How can a small helical protein cover a patch of aromatic and aliphatic side chains while also satisfying the charged groups around its rim? That is the problem posed by this site on a putative DNA-binding ribbon-helix-helix protein from Sphingomonas.

Target sequence: MTLEPPPGGFRGPVKRSITIAGHQTSISLEPVFWQALEAQAAARALPLSALVAAIDHARITKDDSPNLASAIRTWLFVERP

Starting minibinder, 76 residues: SNLTPEQWADINKEIAKKVIKENPDAAEIMRDPLEGAKEKGFLVDEFIERLEELKEKTGDPVVKRNAEELLEILKN

The two are predicted to dock like this:
Amino acid sequence: MTLEPPPGGFRGPVKRSITIAGHQTSISLEPVFWQALEAQAAARALPLSALVAAIDHARITKDDSPNLASAIRTWLFVERP
Amino acid sequence: SNLTPEQWADINKEIAKKVIKENPDAAEIMRDPLEGAKEKGFLVDEFIERLEELKEKTGDPVVKRNAEELLEILKN
Repeated sequence: MTLEPPPGGFRGPVKRSITIAGHQTSISLEPVFWQALEAQAAARALPLSALVAAIDHARITKDDSPNLASAIRTWLFVERP
Repeated sequence: SNLTPEQWADINKEIAKKVIKENPDAAEIMRDPLEGAKEKGFLVDEFIERLEELKEKTGDPVVKRNAEELLEILKN
């Protein structure tokens, strides 16, 4: 019996290291979110790290804020134009 | 330029569809984004409609279960 995976296979989170305010930060996001984030950075003519830093800064103003990966997913889903 | 609510809902449906198809833990991945959408009252009814459609049209039991779990987050 053969299971048929989706196109590109099963796709768990991909870990990338991103520099934020002089610090290396590891972020794990599913490929669809990496693609969306990169597209948003390109649309805004920003380096990826600059967009992530802006999202991180906005996240810190919340009370018990979610981890950075979750904040990025939420921003992409709710806050982008 | 700015997206219409319908265009935005379609884009988010495609993101959720990929998460649902590619990850057995889609509800965990999408909980905070969906709670954010609920808090803002932002296109929740239209997104529910598109998830119901996906749930009914799919032949993949993992996709169906994931869609059901996302719908529970949105409706509760």

The target's Val32, Phe33, Phe77 and Val78 supply the nonpolar surface, with Glu30, Arg73, Glu79 and Arg80 nearby. Every structure and binding outcome here is computed, not measured. All edits are in the binder, and each mutant is built from and compared with the incumbent, the best design so far.

## Three helices at once

What does Asn12→Met/Asp32→His/Phe47→Asn do? Predicted affinity falls sharply, and no reliable complex emerges. In the incumbent, binder Asn12 hydrogen-bonds to the target's Arg80 and Phe77 backbone, binder Asp32 bonds to target Ser70, and binder Phe47 rests against target Phe77. Polar and aromatic contacts change together, so no single edit can be blamed.

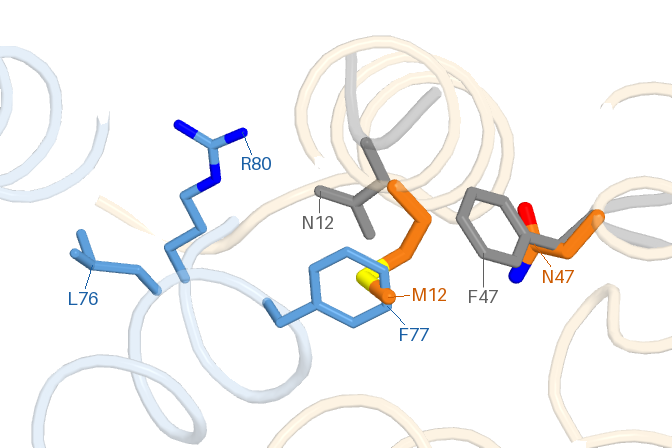
Asn12→Met/Phe47→Asn overlaid on the incumbent's pose, with old side chains gray, new ones orange, and target Leu76, Phe77 and Arg80 blue. Dashes in these pictures mark polar contacts in a single prediction; the text counts only contacts that most of the models share.

## Charges in helix 2

How does Ile29→Lys/Lys40→Glu fare? It is predicted to impair binding severely. Binder Ile29 lies against target Glu30, Phe33 and Arg73, while binder Lys40 touches target Val78 and forms a salt bridge with Glu79. The mutant cannot be placed with confidence, perhaps because each new charge would face a like charge.

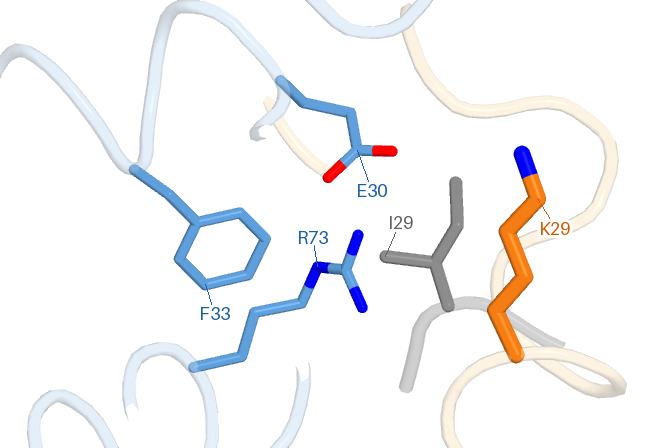
Ile29→Lys on the incumbent's pose, beside target Glu30, Phe33 and Arg73.

## Two amides and a valine

What follows from Asp32→Asn/Pro33→Val/Lys40→Asn? Predicted affinity falls steeply, leaving the pose uncertain. Binder Pro33 nestles against target Arg73, Thr74 and Phe77, where branched valine may fit less well than the compact ring. Asparagine at binder position 40 also lacks the charge to pair with target Glu79.

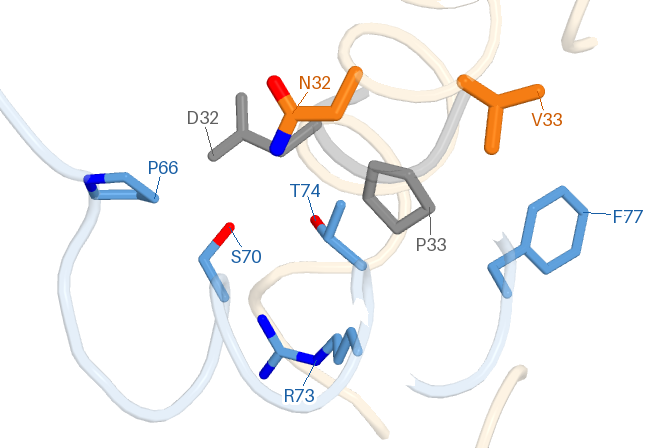
Asp32→Asn/Pro33→Val on the incumbent's pose, near target Ser70, Arg73, Thr74 and Phe77.

## Moving aromatic rings

Does Ile11→Phe/Lys18→Arg/Leu34→Phe/Phe47→Val help? No, it is predicted to impair binding greatly, with no dependable pose. Binder Ile11 only grazes target Arg80, and binder Lys18 leans on target Val32. The binder's Leu34 and Phe47 both meet target Phe77, so enlarging one and shrinking the other could distort that ring's seat.

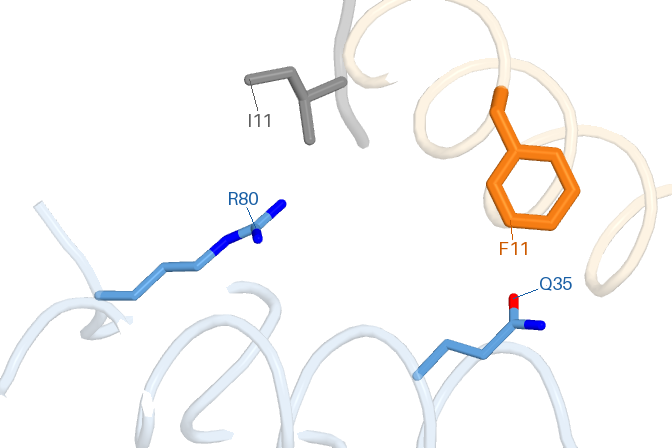
Ile11→Phe on the incumbent's pose, with target Gln35 and Arg80.

## Aspartates in helix 1

What about Asn12→Asp/Glu22→Asp/Ile29→Met/Phe42→Ser? Predicted affinity falls a long way, and docking becomes uncertain. Aspartate lacks the amide that binder Asn12 probably uses to donate a hydrogen bond to the target's Phe77 backbone. The other edits alter packing against target Arg11 and Phe33 and a faint contact with Val78.

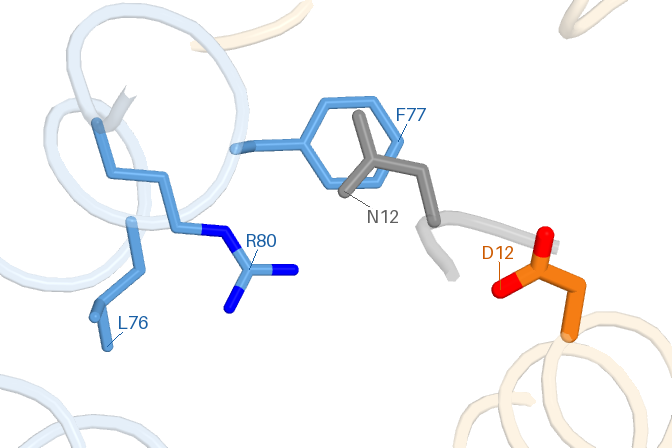
Asn12→Asp on the incumbent's pose, near target Leu76, Phe77 and Arg80.

## Acids and alanines

How does Pro5→Asp/Gln7→Glu/Lys13→Ala/Gly36→Ala compare? Predicted affinity rises, and all four edits carry forward. In helix 1, binder Asp5 forms a salt bridge with target Arg80, where proline has no lasting contact. In helix 2, the methyl of binder Ala36 packs against target Val78, which glycine scarcely reaches. Binder Ser1 also gains contact with target Pro81, while positions 7 and 13 stay off the interface. Both the charge pair and the added packing may contribute.

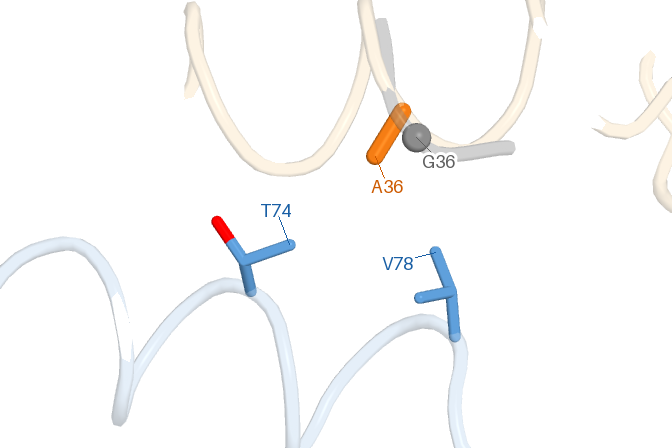
Gly36→Ala beside target Thr74 and Val78.

## A loop and helix 3

What comes of Phe42→Val/Lys57→Glu? The pair is predicted to improve binding and joins the incumbent. The binder's loop residue Phe42 packs against target Val78, whereas valine only brushes it. Binder position 57 has no steady target contact either way, and binder Ser1 loses touch with target Pro81. These contacts do not explain the gain.

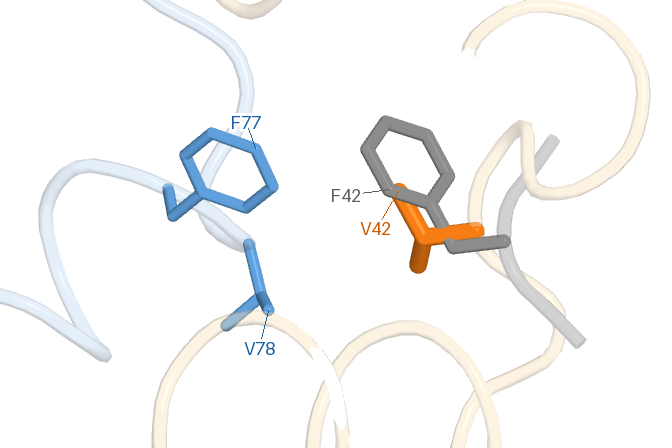
Phe42→Val beside target Phe77 and Val78.

## A leucine and new charges

Is Asn12→Leu/Lys18→Glu/Ile29→Glu/Glu35→Lys an advance? Predicted affinity falls heavily, with no trustworthy complex. Leucine's side chain cannot hydrogen-bond to the target's Phe77 backbone, and glutamate at binder position 29 could repel target Glu30. The charge reversals affect binder Lys18, which contacts target Val32, and binder Glu35, which has no steady partner on the target.

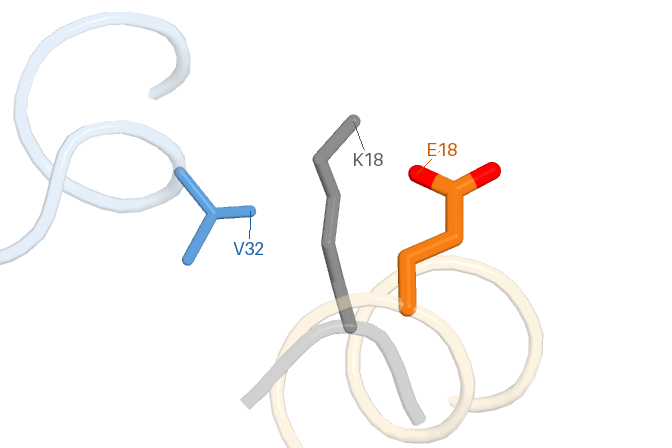
Lys18→Glu on the incumbent's pose, next to target Val32.

## Two prolines and a lysine

What happens with Pro24→Trp/Pro33→Asp/Lys40→Ile? These edits are predicted to impair binding badly, and the binder's placement is unresolved. Aspartate would put charge against the ring of target Phe77, and isoleucine gives up the salt bridge to target Glu79. Tryptophan may also crowd the spot where binder Pro24 meets target Phe10.

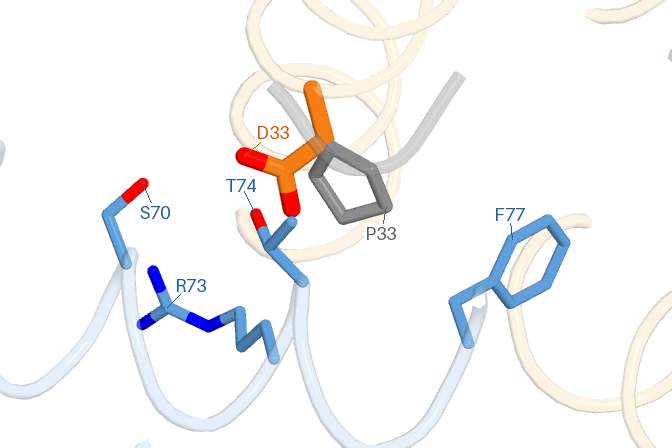
Pro33→Asp on the incumbent's pose, among target Ser70, Arg73, Thr74 and Phe77.

## Histidine at position 12

Does Asn12→His/Val44→Ser/Leu70→Phe help? Yes, predicted affinity rises, making this the incumbent. Binder His12 keeps both the backbone hydrogen bond and the packing with target Phe77, plausibly because its ring, like an amide, carries a donor. Binder positions 44 and 70 have no steady target contact before or after.

Elsewhere, the binder's Thr4 gains a backbone hydrogen bond to target Arg80, its Trp8 meets target Phe77, and its Ile29 trades target Phe33 for Arg73. Binder Glu22 loses its backbone bond to target Arg11, and binder Pro24 leaves target Phe10. The gain cannot be assigned to histidine alone.

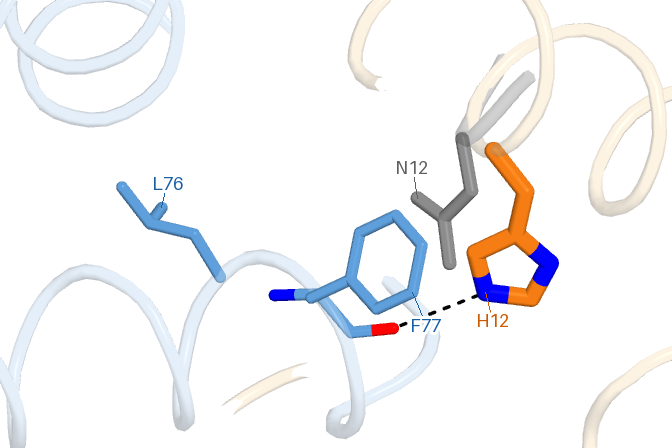
Asn12→His beside target Leu76 and Phe77.

## Near the amino terminus

Where does Thr4→Tyr/His12→Ile lead? Predicted affinity falls sharply. Binder Ile12 still touches target Phe77 but makes no hydrogen bond, and binder Tyr4 loses threonine's bond to target Arg80. The binder's Leu3 leaves target Pro81 and its Trp8 leaves target Phe77 and Val78, although its Ile29 regains target Phe33. This suggests that the polar links help hold the neighboring packing in place.

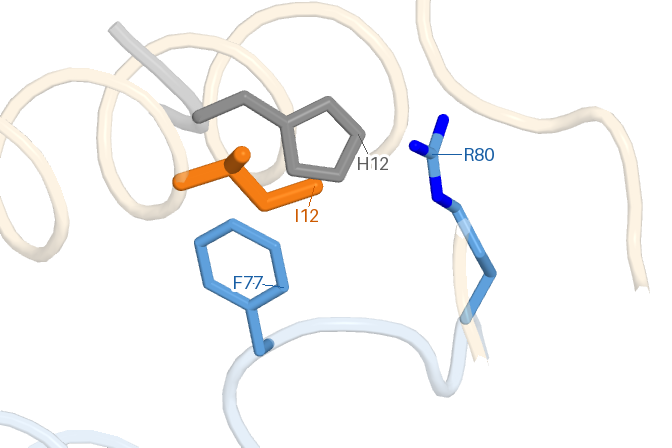
His12→Ile with target Phe77 and Arg80.

## Tyrosine at position 36

How does Asn23→Asp/Pro33→Val/Ala36→Tyr do? It is predicted to impair binding severely and yields no reliable pose. In the incumbent, binder Asn23 skims target Arg11, Gly12 and Glu30, and binder Ala36 now only grazes target Thr74 and Val78. Light contact need not mean room for tyrosine, though losing the proline could also account for the result.

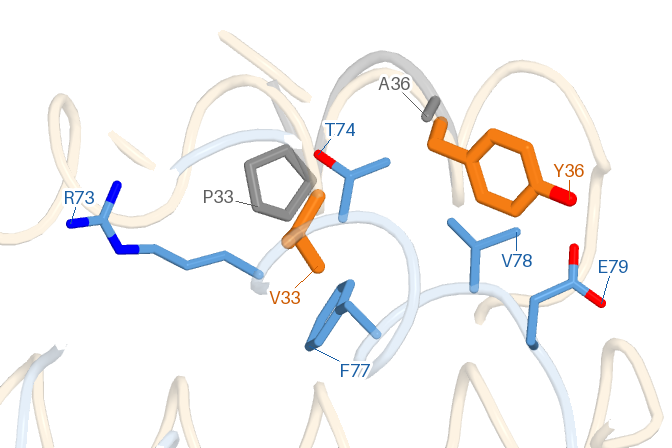
Pro33→Val/Ala36→Tyr on the incumbent's pose, near target Arg73, Thr74, Phe77 and Val78.

## Aspartate at position 15

What is the effect of His12→Ile/Ile15→Asp/Ala36→Thr? Predicted affinity falls far below the incumbent's, with no convincing complex. Binder Ile15 spans target Phe33 and Phe77, where burying a carboxylate would probably be costly. The mutant also removes the donor at position 12 and adds a branch near target Val78.

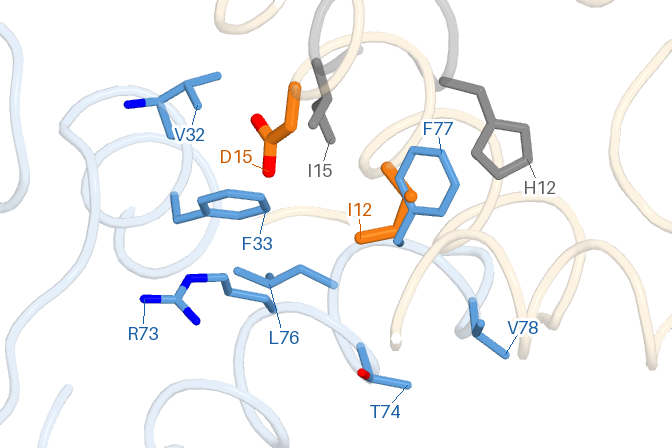
His12→Ile/Ile15→Asp on the incumbent's pose, near target Val32, Phe33, Leu76 and Phe77.

## Larger neighbors in helix 2

What does Asp32→Met/Pro33→Phe bring? A large fall in predicted affinity, and an uncertain pose. Methionine is a poor substitute for aspartate as a hydrogen-bond partner of target Ser70. Phenylalanine might suit target Phe77 chemically, yet be too bulky for the space that proline fills.

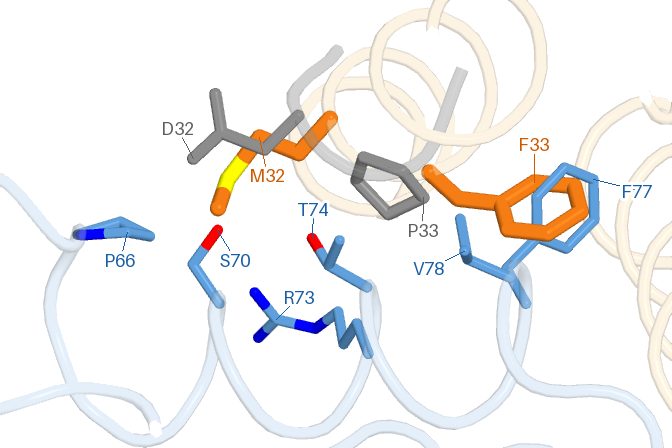
Asp32→Met/Pro33→Phe on the incumbent's pose, near target Ser70, Arg73, Thr74 and Phe77.

## Aliphatic swaps and acids

And Asn23→Asp/Ile29→Val/Pro33→Leu/Lys40→Glu? Together they are predicted to impair binding greatly, leaving no settled arrangement. The binder's Ile29 and Pro33 both contact target Arg73, so even nonpolar swaps may spoil that fit. The new acids would also lie near target Glu30 and Glu79.

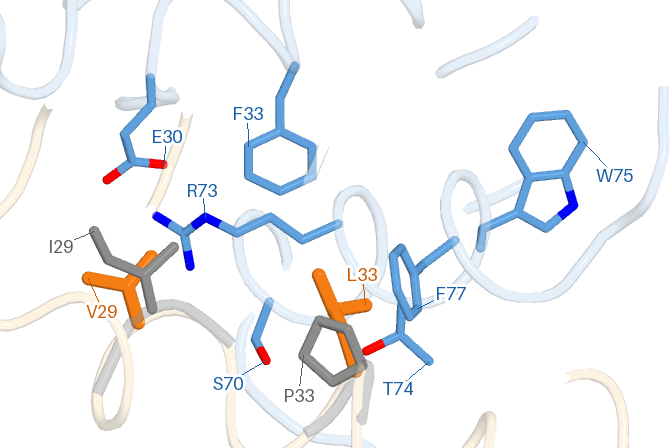
Ile29→Val/Pro33→Leu on the incumbent's pose, near target Glu30, Phe33, Arg73 and Phe77.

## Leucine beside valine

How does Asp32→Leu/Pro33→Val turn out? Predicted affinity falls steeply, and the binder cannot be placed reliably. Leucine offers no side-chain hydrogen bond to target Ser70, while valine replaces the ring lying against target Arg73, Thr74 and Phe77. Aspartate followed by proline often starts a helix, so the binder's own shape may suffer too.

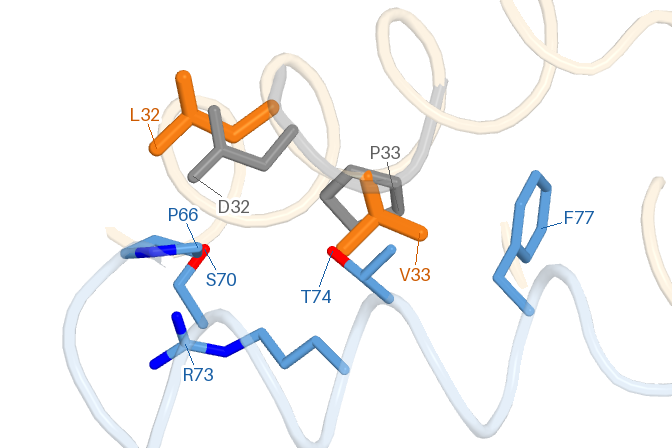
Asp32→Leu/Pro33→Val on the incumbent's pose, near target Pro66, Ser70, Arg73 and Phe77.

## What does this target want?

The best design carries Pro5→Asp/Gln7→Glu/Asn12→His/Lys13→Ala/Gly36→Ala/Phe42→Val/Val44→Ser/Lys57→Glu/Leu70→Phe. Its interface is modelled with confidence, and it is predicted to bind far better than the start.

Its sequence: SNLTDEEWADIHAEIAKKVIKENPDAAEIMRDPLEAAKEKGVLSDEFIERLEELKEETGDPVVKRNAEEFLEILKN

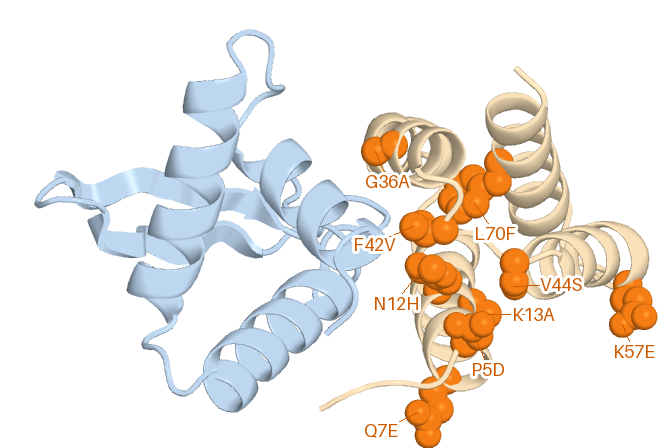
The final complex, with the target pale blue, the binder pale orange and side chains that differ from the start as orange spheres.

The predictions favor surrounding target Phe77 with a largely nonpolar cradle, built from binder Trp8, His12, Ile15, Met30, Pro33, Leu34, Ala37, Leu43 and Phe47. The binder's Ile15, Val19 and Met30 cover target Phe33, and its Ile29 lies against target Glu30 and Arg73. Around this core, they favor a donor such as histidine or asparagine at binder position 12, binder Asp32 facing target Ser70, and binder Asp5 and Lys40 paired with target Arg80 and Glu79 respectively.

They disfavor charge at binder positions 15 and 29, loss of the polar partners at 12, 32 and 40, and every tested replacement of binder Pro33. Because the edits always come in groups, these preferences are inferred from combinations and contacts, and are firmest where the same pattern recurs.